Student: The target is a MarR family DNA-binding transcriptional regulator from Bacillota.

Its sequence is: MEKTLAYYVTVLRKDFKEYCSSELQKLGLTQGLFFFILYIGKHPNCSPSELSERLHMDAGHTNRTLTKLENSGFVLQDVNPDDRRAHILKLTKQGEEAFKIGHNLFSAWDNHILKDFSKKEKQDFLQTLDSLLKEGDHYVQPNMQPLNHRKCNIKK

The starting minibinder is: DFFDRFDDPTDLALGVWSEAFHSPDLDEVEDLAARVVGRYGSNPSNDDATLYALLALLVLDQRQ

Predicted structure:
Amino acid sequence: MEKTLAYYVTVLRKDFKEYCSSELQKLGLTQGLFFFILYIGKHPNCSPSELSERLHMDAGHTNRTLTKLENSGFVLQDVNPDDRRAHILKLTKQGEEAFKIGHNLFSAWDNHILKDFSKKEKQDFLQTLDSLLKEGDHYVQPNMQPLNHRKCNIKK
Amino acid sequence: DFFDRFDDPTDLALGVWSEAFHSPDLDEVEDLAARVVGRYGSNPSNDDATLYALLALLVLDQRQ
Repeated sequence: MEKTLAYYVTVLRKDFKEYCSSELQKLGLTQGLFFFILYIGKHPNCSPSELSERLHMDAGHTNRTLTKLENSGFVLQDVNPDDRRAHILKLTKQGEEAFKIGHNLFSAWDNHILKDFSKKEKQDFLQTLDSLLKEGDHYVQPNMQPLNHRKCNIKK
Repeated sequence: DFFDRFDDPTDLALGVWSEAFHSPDLDEVEDLAARVVGRYGSNPSNDDATLYALLALLVLDQRQ
């Protein structure tokens, strides 16, 4: 019996999820902790209160998460030069290393799983997958419509 | 609220990740990704949603 498309998609999704978890575990990080590292690296000198506001997360949870990241050596807090009672967040050298590893996460998995493909074969394969998403009826479409319709119809 | 349009946090997060590839409003996509993590990231049953929000942020960073 020939393996179906549904089988291949299910196994590849599981493999990618395990890959991401394994790479983060090598750094001692969960996905949620890693999001904080990526966010702080993208927004240097943000405050704990700005982070709580952006994530819609209570200050206690934010502070416990930041304490974990500090204790693990990824994040540090400095005094805000414009308000000495407040703190700003920065990545440590270890945090910057984790940030760089995160930015290679997609390409590393793709390069490993497709290592025997030529550049043309990889391009053709991804283009075929993209065509499957754009054509025909789908039970679940990627949720591109809500943001586009919401943004265009509602002037913020 | 955009979040009120979705019953499943994983479907919401997949939508945010999908938007990260093409949306002209990078700040809006980043805000949504951050809100997914803040709202669902403490619950292990929502690990897929958290992962997709994380991946959305990575796509946005590669576009900048």

All structures and binding effects here are model predictions, so experiments might show something different.

Is the A34Q and R39I variant expected to keep, gain or lose binding?

Tutor: It is likely to lose a great deal. On the binder's second helix, A34 rests against target F35 and L55, while R39 grazes target L55. The variant has no reliable pose, so crowding by glutamine is only a guess. The starting design remains the template, the best so far and the base for further swaps.

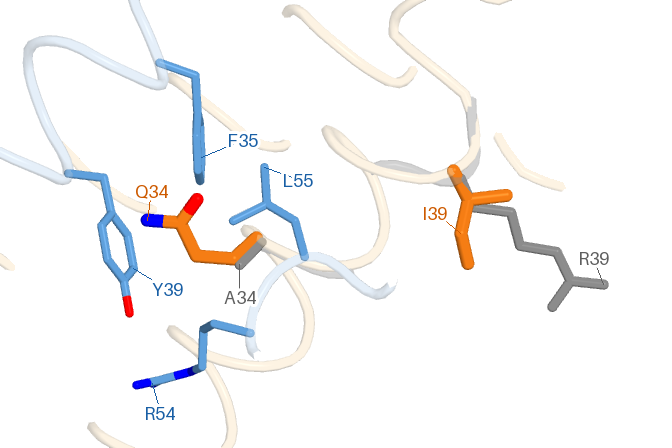
A34Q and R39I are laid onto the earlier pose near target F35, Y39, R54 and L55, with old side chains gray, new ones orange and target residues blue. Here and below, any dashes link polar atoms that lie close in one sampled model; a bond that most other predictions lack is treated as absent in the text.

Student: Is W17L with A34D expected to enhance or reduce affinity?

Tutor: It is expected to reduce it sharply. In the first helix, leucine gives up the tryptophan's contact with target F106. Binder D34 lies against target F35, Y39 and R54, where partly burying a charge may be costly.

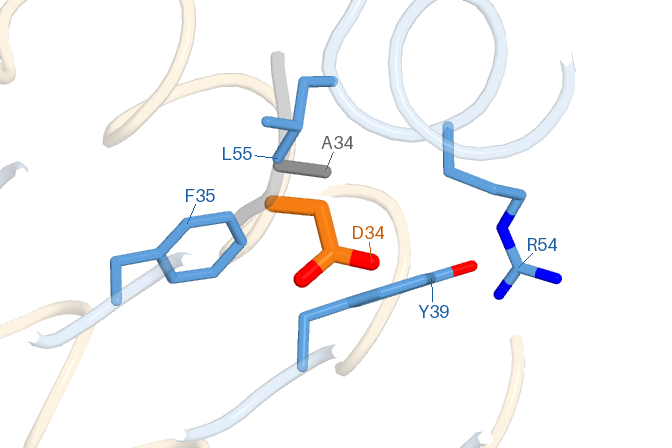
A34D is shown with target F35, Y39, R54 and L55.

Student: Does predicted binding rise after L54Y and D61E?

Tutor: No, it falls. In the third helix, Y54 keeps leucine's contacts with target F34, F35 and L38 but trades Q31 for L105. Binder E61 still touches target K42, but lacks aspartate's salt bridge to it and hydrogen bond to target H103. Either larger side chain may fit less well.

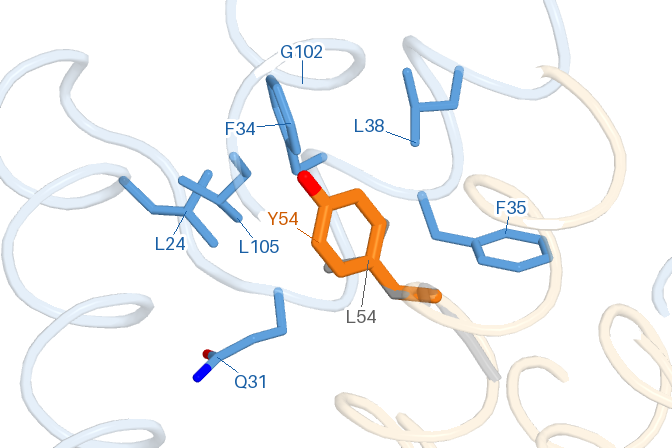
L54Y is shown among target Q31, F34, F35, L38 and L105.

Student: Do D31Y and G38M improve modelled binding?

Tutor: No, they make it worse. In the second helix, Y31 meets target H56 in place of aspartate's salt bridge to target R54. Binder M38 reaches target F36 and M57, where glycine makes little contact. The added packing may not repay the lost charge pair.

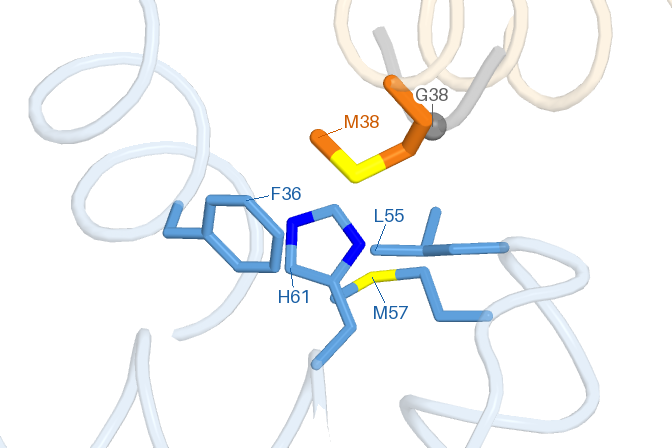
G38M is shown with target F36, L55, M57 and H61.

Student: Should I expect E28Q with E30Q to keep, gain or lose binding?

Tutor: Expect a loss. Binder position 28 is peripheral with either residue. Binder E30, however, forms salt bridges with target K42 and R54, while Q30 retains only the hydrogen bond to target H43. That suggests the negative charge matters.

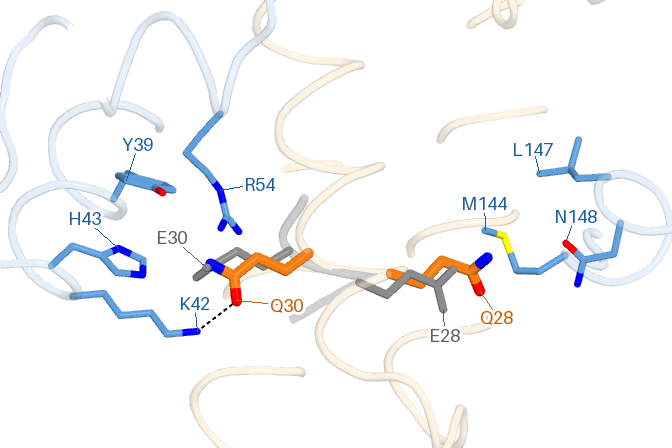
E30Q and E28Q are shown with target K42, H43, R54, L147 and N148.

Student: Are E19W and R35E predicted to enhance or reduce affinity?

Tutor: Neither, so the template stays. Binder W19 keeps glutamate's contact with target L147 and exchanges M144 for P146. Binder E35 touches target H56 as arginine does and adds a hydrogen bond, while binder E30 loses its bridge to target R54. These changes may offset each other.

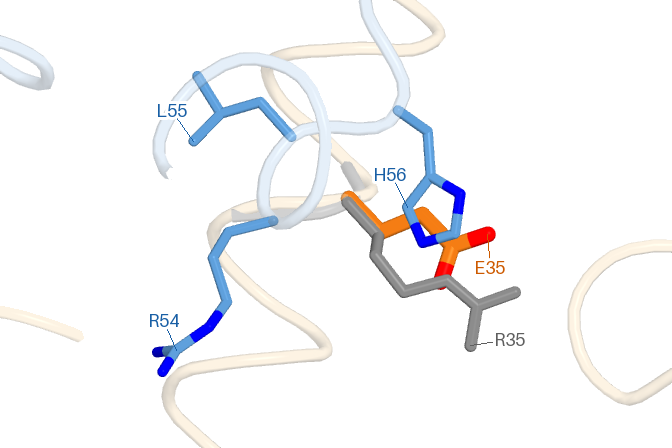
R35E is shown beside target R54, L55 and H56.

Student: Tell me whether computed binding rises after E30D and L51D.

Tutor: No, it falls. Binder D30 keeps the charge but only brushes target K42, so glutamate's reach seems to matter too. In the third helix, D51 hydrogen-bonds to target Q31 but gives up leucine's packing against target K17 and C20. Either swap could be responsible.

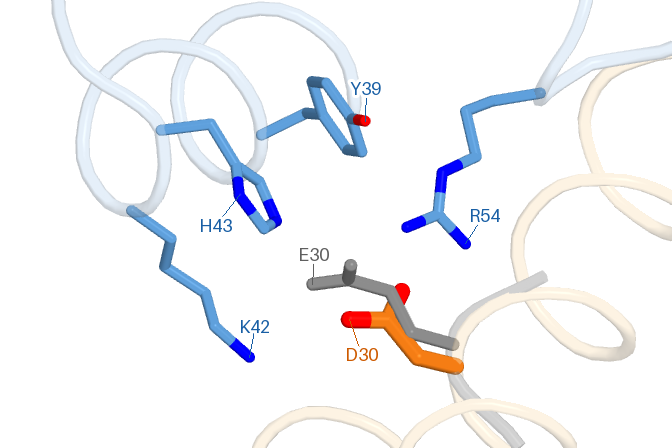
E30D is shown with target Y39, K42, H43 and R54.

Student: Do A33W and T50N improve predicted binding?

Tutor: No, they make it much worse. Binder W33 adds target L55 to alanine's contact with F35, while N50 loosens threonine's contact with target Q31. Binder E30 also loses target Y39 and H43, so the bulky ring may be displacing the second helix.

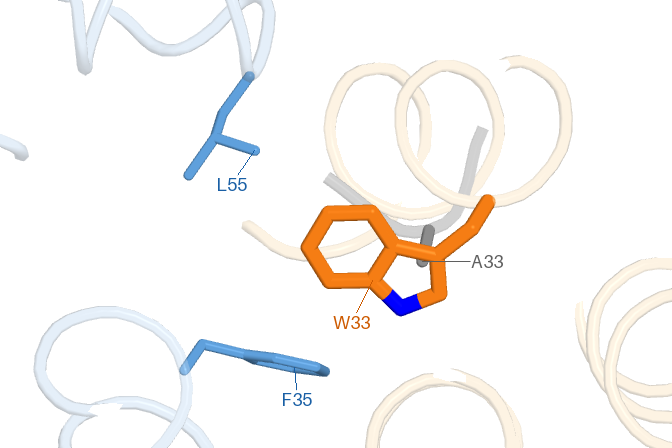
A33W is shown against target F35 and L55.

Student: Is the L58I and L60V variant likely to keep, gain or lose binding?

Tutor: It is likely to gain, and it becomes the template. In the third helix, I58 stays against target L38, G102, H103 and F106, dropping leucine's contact with L105. Binder V60 skims target K42, where L60 has no stable partner. Isoleucine's shape may suit this largely hydrophobic patch, but the contacts don't explain the gain.

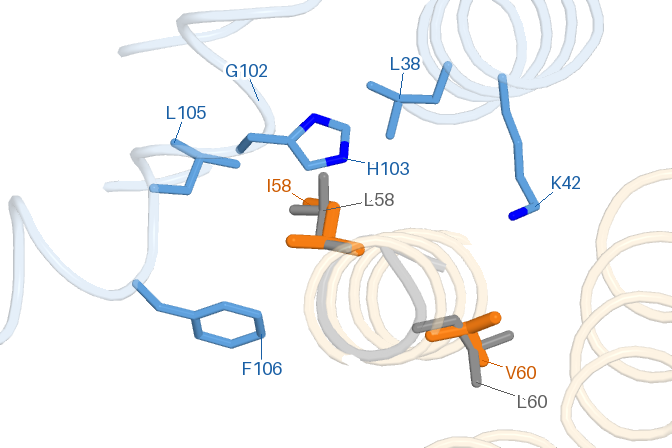
L58I and L60V are shown with target L38, K42, G102, H103, L105 and F106.

Student: Is F6I with D25N expected to be affinity-enhancing or affinity-reducing?

Tutor: It is expected to be neither, and the swaps aren't kept. Both lie in binder loops: I6 loses phenylalanine's contact with target M144, and N25 just reaches target K155, where aspartate has no lasting contact. These edge contacts seem to matter little.

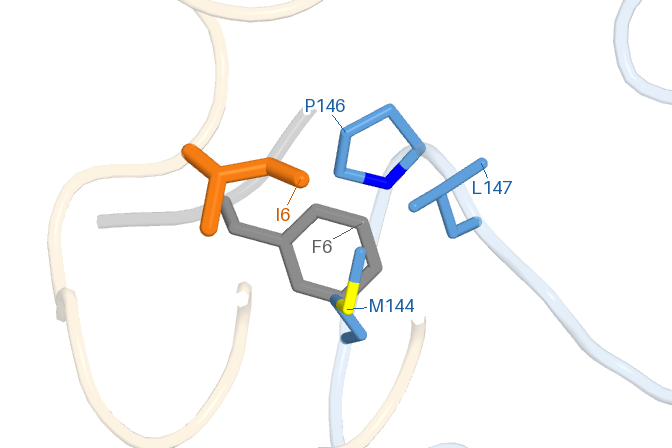
F6I is shown near target M144, P146 and L147.

Student: Does modelled binding rise after H22R and A34V?

Tutor: Yes, it rises, making this the template. Binder position 22 has no stable target contact either way. Binder V34 keeps alanine's contacts with target F35, R54 and L55 and adds Y39, while binder E30 gains a bridge to target K42. A slightly larger nonpolar side chain plausibly fills the space better, though its effect isn't isolated.

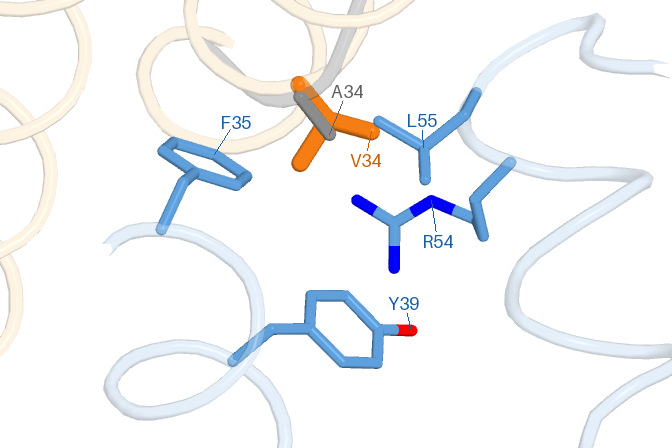
A34V is shown among target F35, Y39, R54 and L55.

Student: Do E30T and L51Y improve computed binding?

Tutor: No, they make it far worse. Short, neutral T30 loses glutamate's bridges to target K42 and R54 and its hydrogen bond to H43. Binder Y51 keeps leucine's partners, adding target F16 and a hydrogen bond to the K17 backbone. Those additions either fail to compensate or bring strain of their own.

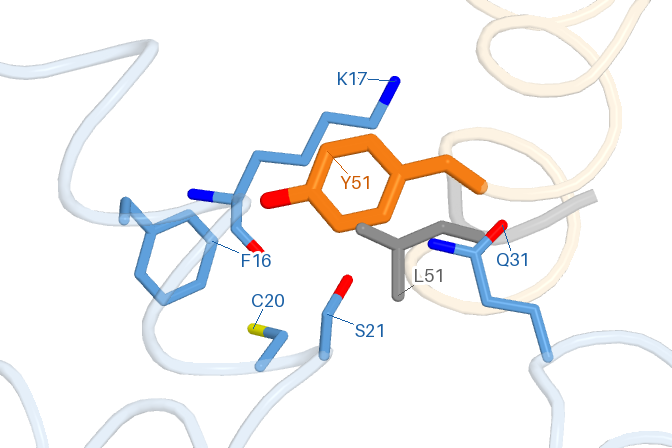
L51Y is shown with target F16, K17, C20, S21 and Q31.

Student: Is P24Q with L51D expected to keep, gain or lose binding?

Tutor: It is likely to lose heavily. Binder loop position 24 has no regular partner before or after, though losing proline could alter the loop. Binder D51 again hydrogen-bonds to target Q31 while leaving K17 and C20, suggesting that a polar bond can't replace leucine's packing.

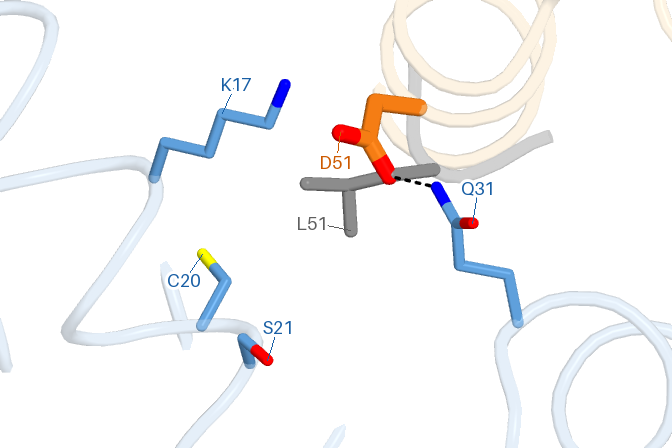
L51D is shown with target K17, C20, S21 and Q31.

Student: Are F2I and L54S expected to enhance or reduce affinity?

Tutor: They are expected to enhance it, and both enter the template. Binder I2 meets target P146, where the previous template's F2 has no settled contact. Binder S54 keeps only target F34, giving up leucine's contacts with Q31, F35 and L38, while binder I58 now reaches target F34 too. A smaller residue at 54 may let the helix seat better, but either swap could supply the gain.

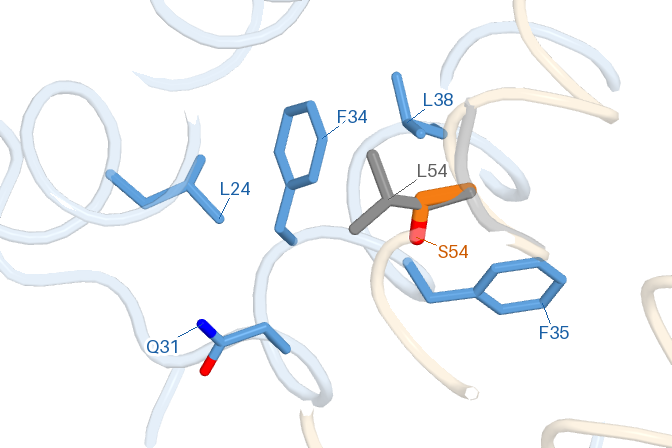
L54S is shown among target L24, Q31, F34, F35 and L38.

Student: Tell me whether predicted binding rises after V34A and S54T.

Tutor: No, it stays flat, so the template keeps V34 and S54. Alanine gives up target Y39, while threonine's extra methyl accompanies a new contact with target F35. The effects may cancel, or both may be small.

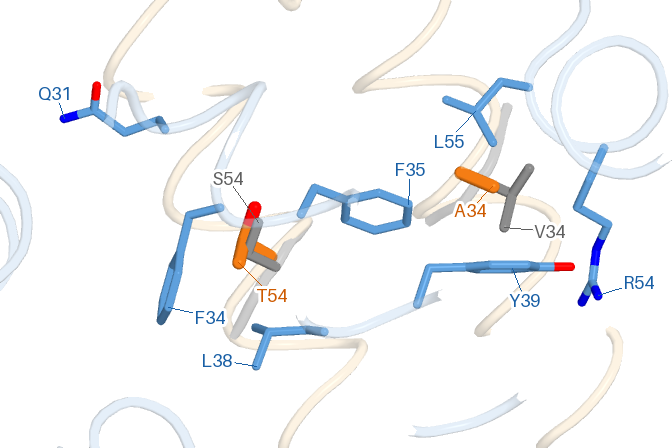
V34A and S54T are shown with target F34, F35, Y39, R54 and L55.

Student: Do W17L and V34D improve modelled binding?

Tutor: No, they make it much worse, and the binder sits differently. Its L17 touches target F35 instead of F16 and F106, and D34 loses all of valine's packing. This fits the idea that the patch around target F35 and L55 disfavors a charge.

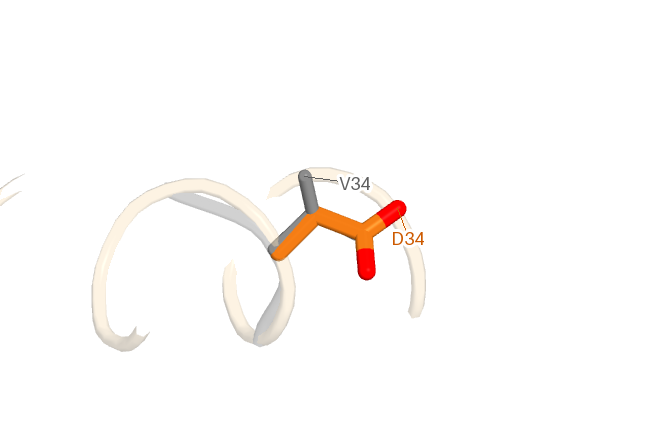
V34D is shown with the old binder laid onto the new pose and no target residue close enough to draw.

Student: Is W17L with D47N expected to enhance or reduce affinity?

Tutor: Neither is expected, and the template stands. Binder L17 leaves target F16 and hardly reaches F106, but binder F21 picks up that F106 contact. Binder N47 keeps aspartate's contact with target Q31 and adds a hydrogen bond. Since W17L is tolerated here, aspartate at 34 is the likelier cause of both earlier losses involving it.

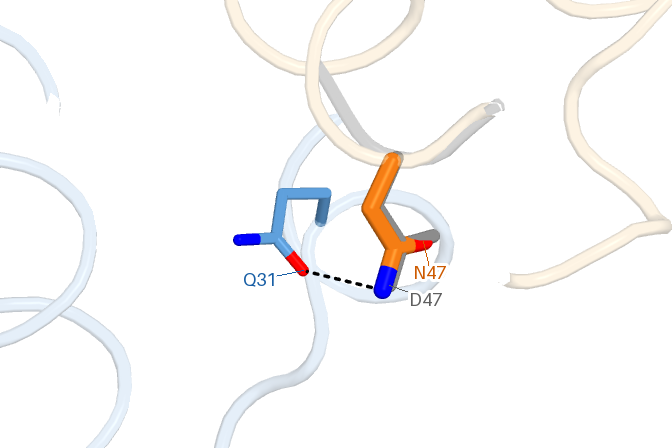
D47N is shown beside target Q31.

Student: Is the L12M and L51S variant likely to keep, gain or lose binding?

Tutor: It is likely to lose binding. Binder position 12, in the first helix, makes no consistent target contact with either residue. Binder S51 touches target Q31 instead of K17 and C20, so serine is probably too short to do leucine's job.

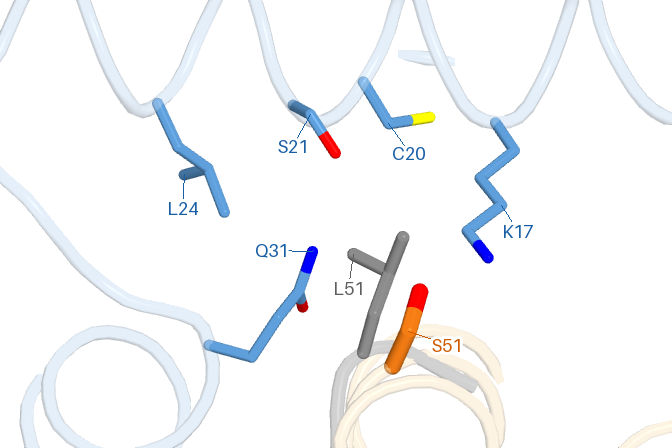
L51S is shown with target K17, C20, S21, L24 and Q31.

Student: Does computed binding rise after I2Y and Y52D?

Tutor: No, it falls steeply, and the pose shifts. Binder Y2 loses isoleucine's contact with target P146. In the third helix, Y52 hydrogen-bonds to target R13 and lies against K17, whereas D52 pairs with target K42. The tyrosine at 52 may help hold the binder in register, though the swaps can't be separated.

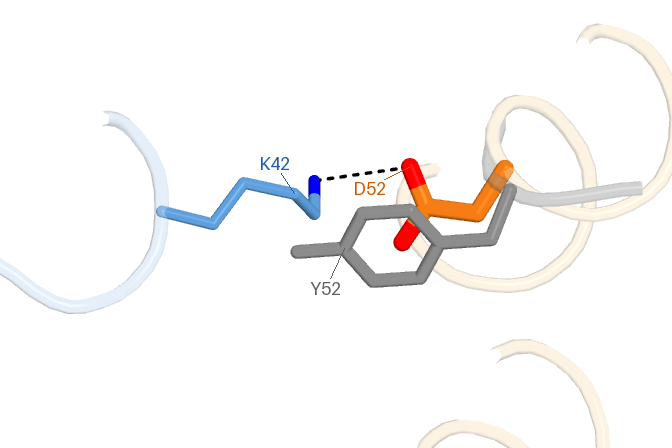
Y52D is shown with target K42, with the old binder laid onto the new pose.

Student: Which design is best overall?

Tutor: It is the template carrying F2I, H22R, A34V, L54S, L58I and L60V. It is predicted to bind far better than the start, with a confidently modelled interface.

Its sequence is: DIFDRFDDPTDLALGVWSEAFRSPDLDEVEDLAVRVVGRYGSNPSNDDATLYASLALIVVDQRQ

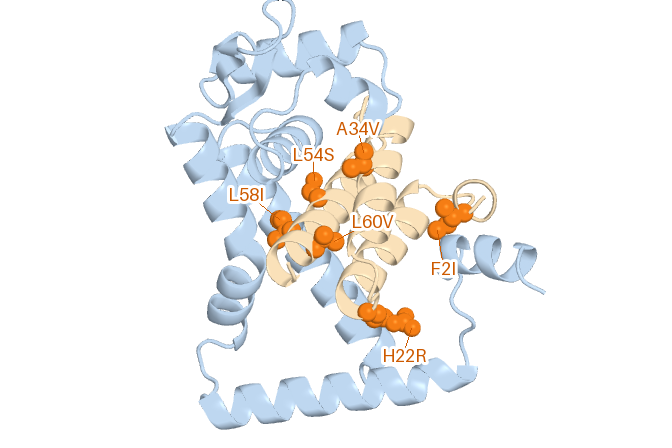
The whole final complex shows the target in pale blue and the binder in pale orange, with side chains that differ from the start as orange spheres.

Student: What does this target want from a binder?

Tutor: The predictions favor a largely hydrophobic face on the binder's third helix: L51 against target K17 and C20, L55 against target F16 and F106, and I58 against target F34, L38 and F106. Alongside these, they favor a small serine or threonine at binder position 54 and tyrosine at 52, reaching target R13.

On the second helix, they favor compact, nonpolar valine or alanine at 34, facing target F35 and L55, and glutamate at 30, with the charge and length to reach target K42 and R54.

Because the swaps come in pairs, single-position preferences remain inferences. With that caution, the predictions argue against aspartate or glutamine at binder position 34, bulky rings at 33 or 54, shortening or neutralizing E30, aspartate at 52, and replacing L51 with aspartate, serine or tyrosine.